# Nanobody design against UPF0102 protein SAMN06296020_103104

The target is UPF0102 protein SAMN06296020_103104 from Clostridiaceae.

Target sequence: MNQVTGKAGEQAALKHLIENGYQLVHRNYRCRLGEVDLIMRREKMLIFVEVKTRKSTQYGLPRESVTYAKQKKIYQIAQQYIQRYRINHLLFRFDVIEILCKNGEEQINHIENAFFFNG

Starting nanobody, numbered sequentially along the chain: QVQLVESGGGLVQPGGRLRLSCAASGFTSRPVIMQWYRQSPGTERELVAAIFVETGVTDYGDSVKGRFTISRDNAKTTVYLEMNSLKPEDTATYYCSAHDDDREYWGRGTQVTVSS

A model of the two together, with the target as the first chain:
Amino acid sequence: MNQVTGKAGEQAALKHLIENGYQLVHRNYRCRLGEVDLIMRREKMLIFVEVKTRKSTQYGLPRESVTYAKQKKIYQIAQQYIQRYRINHLLFRFDVIEILCKNGEEQINHIENAFFFNG
Amino acid sequence: QVQLVESGGGLVQPGGRLRLSCAASGFTSRPVIMQWYRQSPGTERELVAAIFVETGVTDYGDSVKGRFTISRDNAKTTVYLEMNSLKPEDTATYYCSAHDDDREYWGRGTQVTVSS
Repeated sequence: MNQVTGKAGEQAALKHLIENGYQLVHRNYRCRLGEVDLIMRREKMLIFVEVKTRKSTQYGLPRESVTYAKQKKIYQIAQQYIQRYRINHLLFRFDVIEILCKNGEEQINHIENAFFFNG
Repeated sequence: QVQLVESGGGLVQPGGRLRLSCAASGFTSRPVIMQWYRQSPGTERELVAAIFVETGVTDYGDSVKGRFTISRDNAKTTVYLEMNSLKPEDTATYYCSAHDDDREYWGRGTQVTVSS
């Protein structure tokens, strides 16, 4: 249970991503608009990752989705990041990683292309 | 005050090599990204290479990929551009830039001329 804190969850997600060929670009990026948990790169893709930690003692609890408001916020942060650092030559994608701690074990669900935002 | 000082430019023959350096000073916090751009007269500045300072992740413009290498010295916040197999088309003023959380900074540039 104590392994499923915000920081512990982010570390587990980062380890998973690195093991799967992603490179860390930025961790806990903060700006006036908010925060993105992880920014990763894979080939010509920049991936903005939201990490969700679920505290559960039982398998099968309802999954929380990323709200529309949060999706909009992450999209706006991504646009600002790309413009500020002049990374307009990469594609970008939004992923969610869910961390479920059950019986002292971490279960990782990596949802690629978890959302798109069209205004 | 923040300063970026480029060095290492010059005249070189086609197929030659140069190493550019960008020495950064005056930052109160480490830059997020450092980049090399180049510009010929009458054109827009073109991204050559970038490095994310914290993680060492690099990126390159398509025209220089495989020939140029960006690297850093984290202890001194110096960034290098190793330029191999130089072509006349690489002739340009090369600029270093750095971005912290608040501002973008530019050096004055160093001239690279590739000519026989």

All structures and effects on binding here are computed predictions, not measurements.

## The middle of CDR3, with CDR1 and CDR2

H99->Y vs. the running best, for now the starting design: a large predicted advantage to the running best. Binder H99, in CDR3, hydrogen-bonds to the backbone of target R84 and rests against target Y85 and R86. The model cannot place the tyrosine candidate reliably, so its contacts are unknown, but the larger ring may not fit.

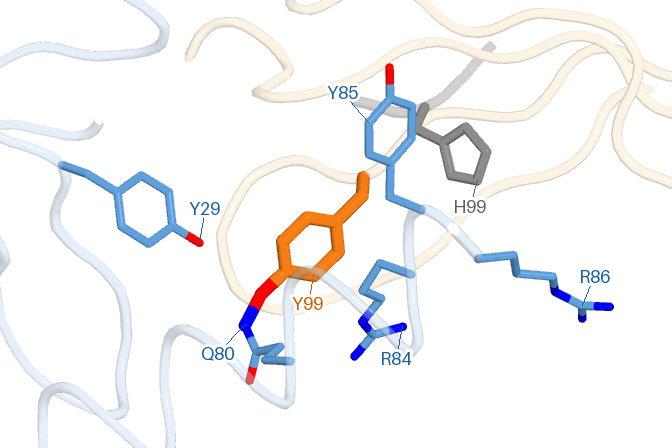
H99->Y near target R84, Y85 and R86, with the old side chain gray, the new one orange and target residues blue. These views use one predicted model apiece and draw its polar contacts as dashes; the text follows the consensus of the predictions, so the two can differ.

As far as predicted binding goes, T55->I/H99->D is strongly detrimental. Binder T55, in CDR2, touches target L24 and V25 and hydrogen-bonds to the L24 backbone. Isoleucine removes its hydroxyl, while aspartate removes the ring at 99. No dependable complex emerges, and either mutation could be responsible.

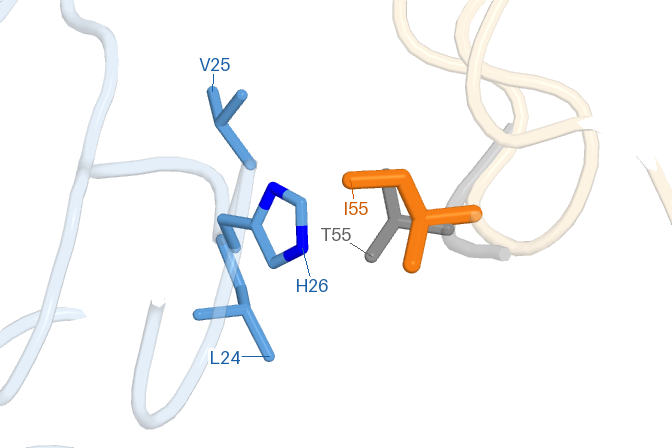
T55->I beside target L24, V25 and H26.

If we introduce V32->L/D59->M, we can expect much looser binding. Binder V32, in CDR1, sits against target H26 and Y85. Binder D59, in CDR2, forms a salt bridge with target R41 and a hydrogen bond with target H89. Methionine cannot supply that charge pairing, a plausible cause, though the pose is uncertain and leucine may contribute.

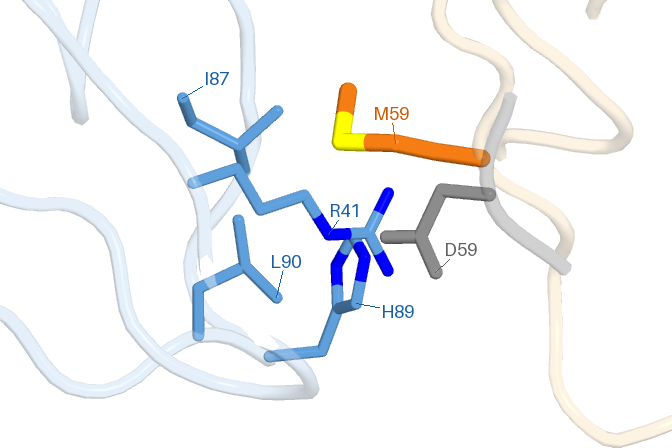
D59->M near target R41 and H89.

By the model's reckoning, the D59->Y/D100->Y candidate is a far weaker binder than the running best. Binder D100, in CDR3, only grazes target R84 and Y85, so D59 has more to lose. Both mutations trade an acid for a bulky ring near a target arginine, and without a trustworthy pose their effects cannot be separated.

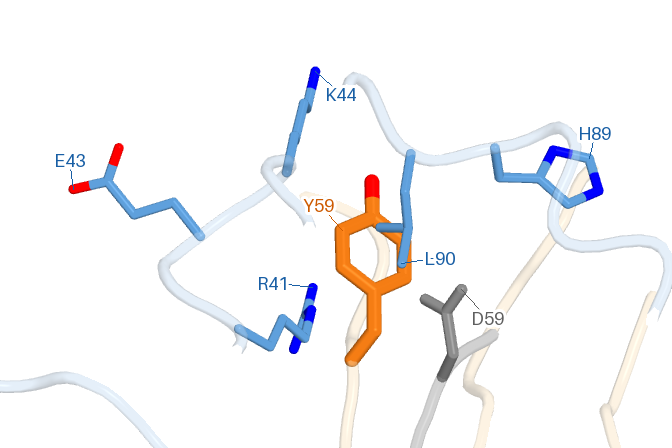
D59->Y near target R41, K44 and H89.

The predicted outcome of V32->M/T55->I is a large loss of binding. Methionine puts a longer chain where valine meets target H26 and Y85, and isoleucine puts a branched hydrocarbon by target L24 and V25. The candidate finds no convincing placement, and neither mutation is tested alone.

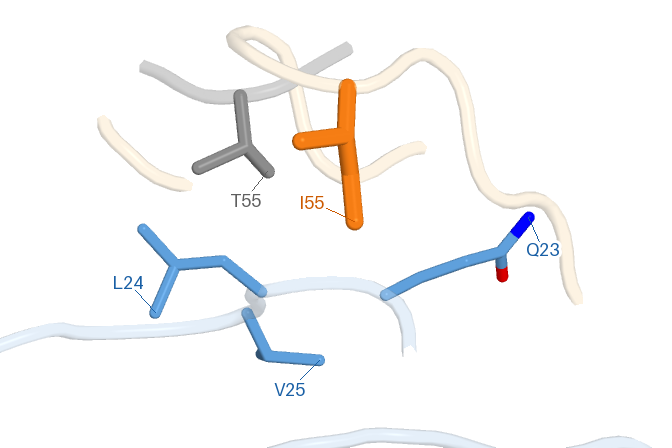
T55->I beside target Q23, L24 and V25.

V57->I/H99->L vs. the running best: the prediction heavily favors the running best. Binder V57, in CDR2, leans on target Q23, and isoleucine enlarges it. Leucine takes away the polar ring lying against target Y85 and R86. The model again settles on no clear binding mode.

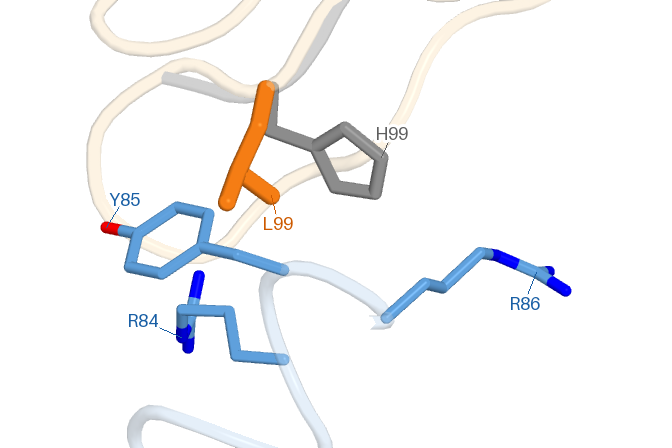
H99->L laid onto the earlier design's pose, near target R84, Y85 and R86.

## CDR2 near target Q23 and R41

For predicted binding, V57->I alone is strongly detrimental. It could therefore account for the previous result without H99->L. One extra methylene beside target Q23 leaves the pose in doubt, which suggests limited room, although the contacts do not demonstrate a clash.

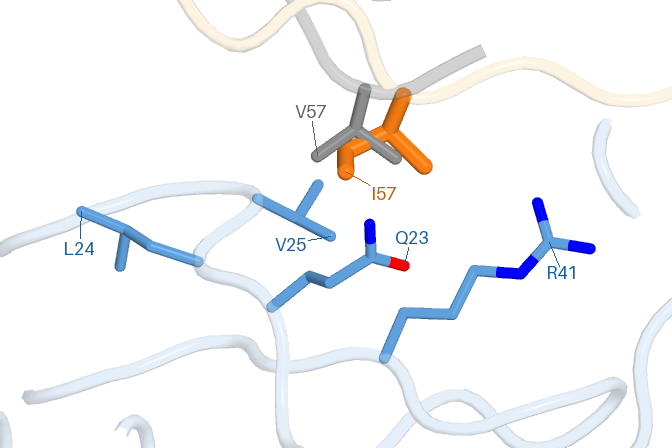
V57->I among target Q23, L24, V25 and R41.

With D59->Q, we can expect much looser binding. Glutamine can still form hydrogen bonds, but it is longer and uncharged, and the candidate has no reliable pose. Together with the methionine and tyrosine candidates, this suggests that target R41 and H89 prefer a short, acidic partner.

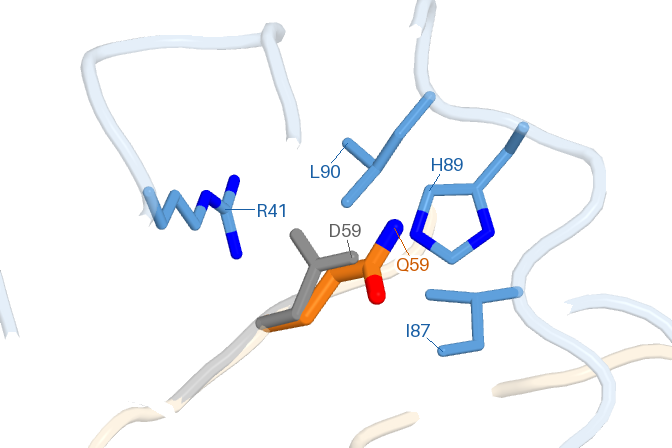
D59->Q laid onto the earlier design's pose, near target R41 and H89.

## The acidic stretch of CDR3

By the model's reckoning, D100->W/D101->Q makes a far weaker binder than the running best. Binder D100 has little contact, and D101 hydrogen-bonds to target R84 through its backbone, which glutamine could also do in principle. Lost negative charge or an altered loop shape may explain why the complex becomes uncertain.

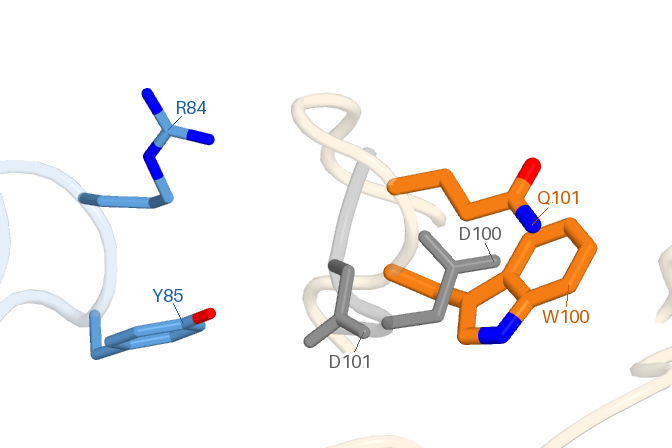
D100->W/D101->Q near target R84 and Y85.

The predicted outcome of T58->Q/E104->D is a gain in binding, and this candidate becomes the running best. In CDR2, binder Q58 keeps threonine's backbone hydrogen bond to target R41. In CDR3, E104 paired with target R86, whereas the shorter D104 forms salt bridges with both R84 and R86.

Elsewhere, binder F52 gains contact with target Y81, binder V57 reaches target V25, and the binder R103 backbone bonds to target R84. Binder H99 loses its hydrogen bond, so that bond appears dispensable. The gain may come from the charge pairing or this wider resettling, and neither mutation can be credited alone.

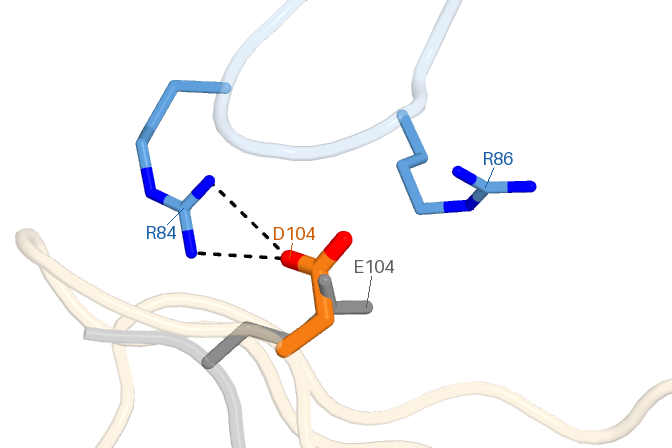
E104->D beside target R84 and R86.

D102->F/R103->I vs. the running best: a wide predicted margin for the running best. Binder D102 now only brushes target R84, while binder R103 bonds to it through the backbone. Two hydrophobic residues in this charged loop might disturb its shape, but the model offers no dependable structure to check.

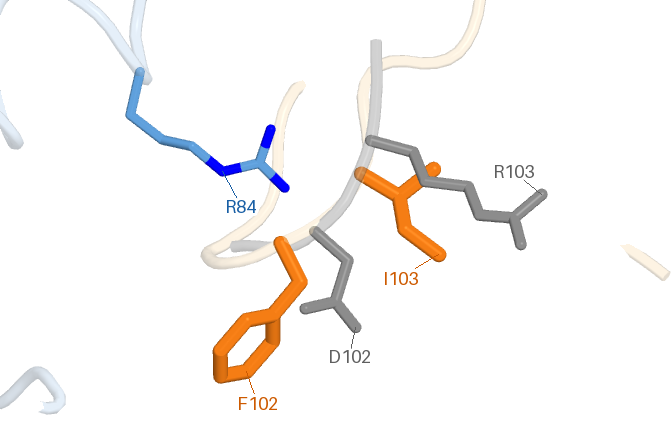
D102->F/R103->I near target R84.

## CDR2 around target V25, and CDR3 at R84

As far as predicted binding goes, T55->Y is beneficial, and it is carried forward. Tyrosine gives up threonine's hydrogen bond to the target L24 backbone but still lies against target L24 and V25. Its broad ring probably covers these hydrophobic residues better. Losing that bond is thus unlikely to be the whole explanation for the T55->I candidates.

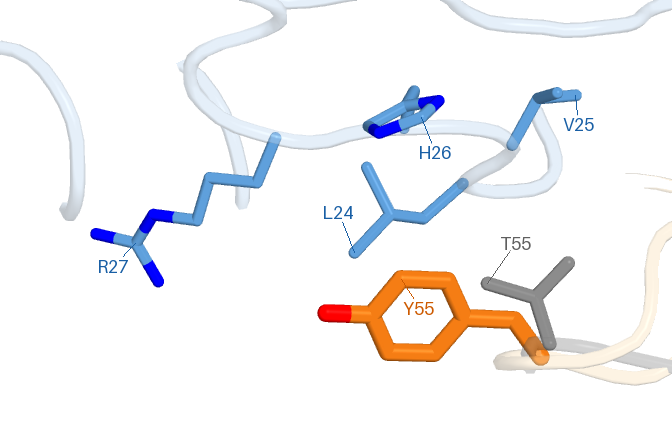
T55->Y beside target L24, V25, H26 and R27.

If we introduce F52->I, we can expect much looser binding. Binder F52, in CDR2, contacts target V25, Y81 and I87, a largely hydrophobic patch. Isoleucine is hydrophobic too, yet the pose becomes unreliable, suggesting that the patch needs the reach and flat face of a ring.

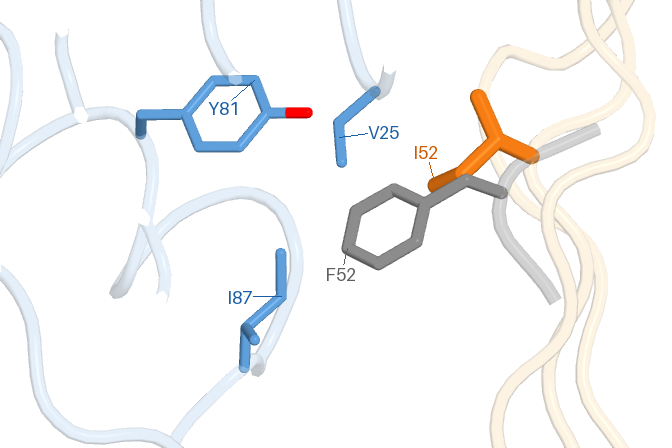
F52->I among target V25, Y81 and I87.

By the model's reckoning, the V57->G/Q58->E candidate binds far more weakly than the running best. Glycine removes a side chain now nestled against target Q23, V25 and R41, and adds flexibility. Glutamate could retain the backbone bond from 58 to target R41. Losing valine seems the likelier cause, but the mutations come together and the placement is uncertain.

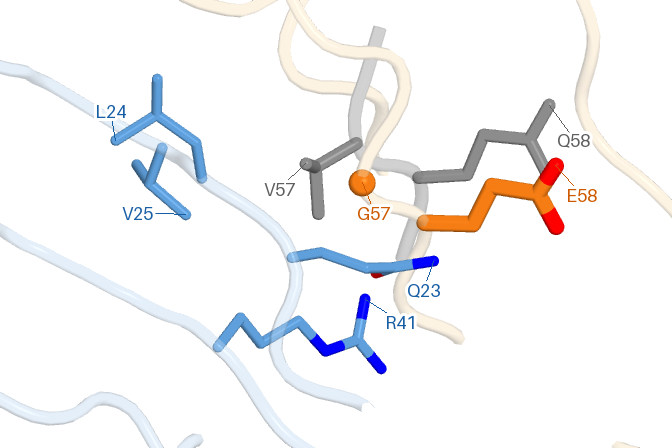
V57->G/Q58->E near target Q23, V25 and R41.

The predicted outcome of Y55->M/D101->W is a large loss of binding. Methionine removes the ring over target L24 and V25. Tryptophan replaces an aspartate that by now hydrogen-bonds to target Y85 as well as, through its backbone, to target R84. Either change could explain why no credible complex results.

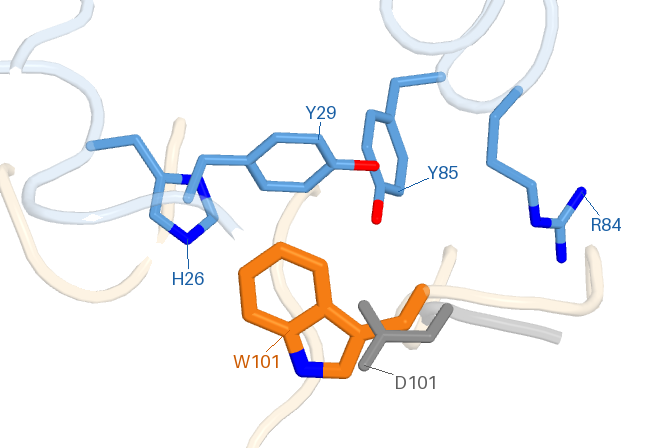
D101->W laid onto the earlier design's pose, near target H26, Y29, R84 and Y85.

F52->W/D102->E vs. the running best: predicted advantage to the candidate, which takes over as the running best. Binder W52 keeps the contacts with target V25 and I87 and forms a hydrogen bond with target Y81. Binder E102 retains the negative charge and the backbone bond to target R84 that D102 makes in the preceding design. Tryptophan's larger, hydrogen-bonding ring is an attractive explanation, though it is not tested alone.

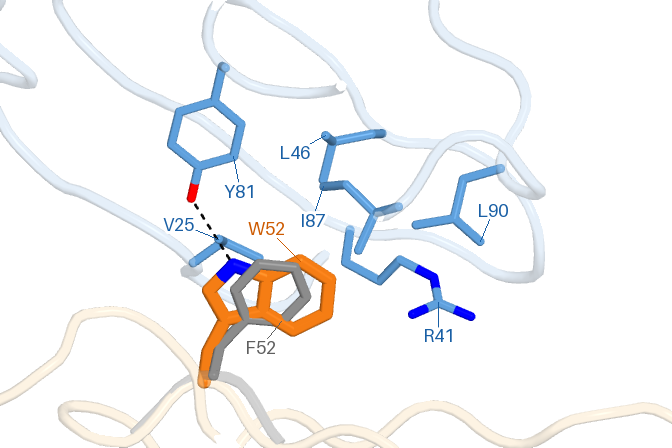
F52->W among target V25, Y81, I87 and their neighbors.

## CDR1 and the end of CDR3

For predicted binding, V32->L/D104->R is strongly detrimental. Binder L32 keeps valine's contacts with target H26 and Y85 and adds target Y29. Binder R104 loses the salt bridge to target R84, bonds to its backbone instead, and presses a positive charge against target R86. Binder H99 gains contact with target R84, while binder R103 loses its backbone bond there. Charge reversal is the likeliest cause, although leucine is not cleared.

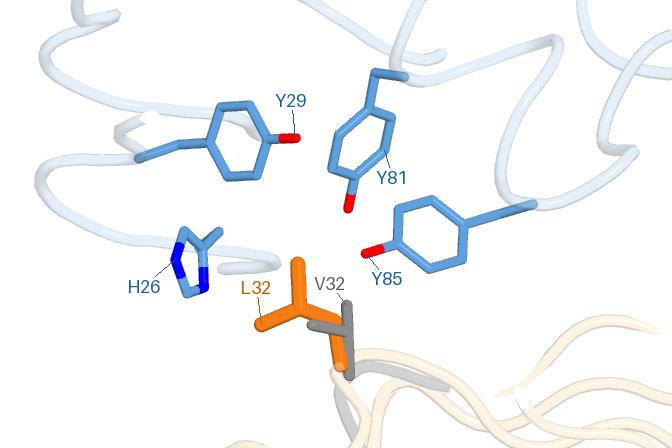
V32->L near target H26, Y29, Y81 and Y85.

## What the target wants

The best design overall carries F52->W/T55->Y/T58->Q/D102->E/E104->D and is predicted to bind far better than the start, with a confidently modelled interface.

Final sequence: QVQLVESGGGLVQPGGRLRLSCAASGFTSRPVIMQWYRQSPGTERELVAAIWVEYGVQDYGDSVKGRFTISRDNAKTTVYLEMNSLKPEDTATYYCSAHDDERDYWGRGTQVTVSS

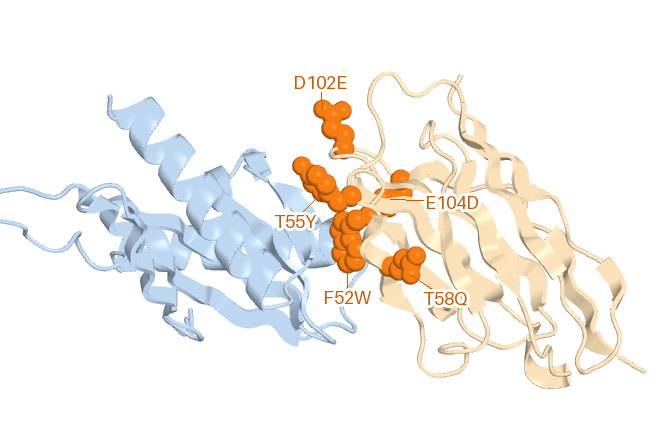
The final complex, with the target pale blue, the binder pale orange and side chains that differ from the start as orange spheres.

In CDR2, the predictions favor aromatic rings over the target's hydrophobic patch: binder W52 against V25, Y81 and I87, and binder Y55 against L24 and V25. They favor valine at binder 57, and aspartate at 59 facing target R41 and H89. Binder 58 contributes through its backbone, so its side-chain preference is less clear.

In CDR3, they favor histidine at 99 against target Y85 and R86, followed by a mostly acidic loop. The backbone of binder residues 100 to 103 hydrogen-bonds to target R84, and binder D104 pairs with that arginine's charge. Binder V32, I33 and Q35 meet target Y85, while framework Y37 and W106 meet target R86. Of these supporting positions only 32 is varied, and never alone.

The predictions argue against isoleucine at 52 or 57, tyrosine at 99 and removing the acid at 59. On the weaker evidence of paired mutations, they also disfavor larger side chains at 32, bulky hydrophobic residues at 100 to 103 and a positive charge at 104.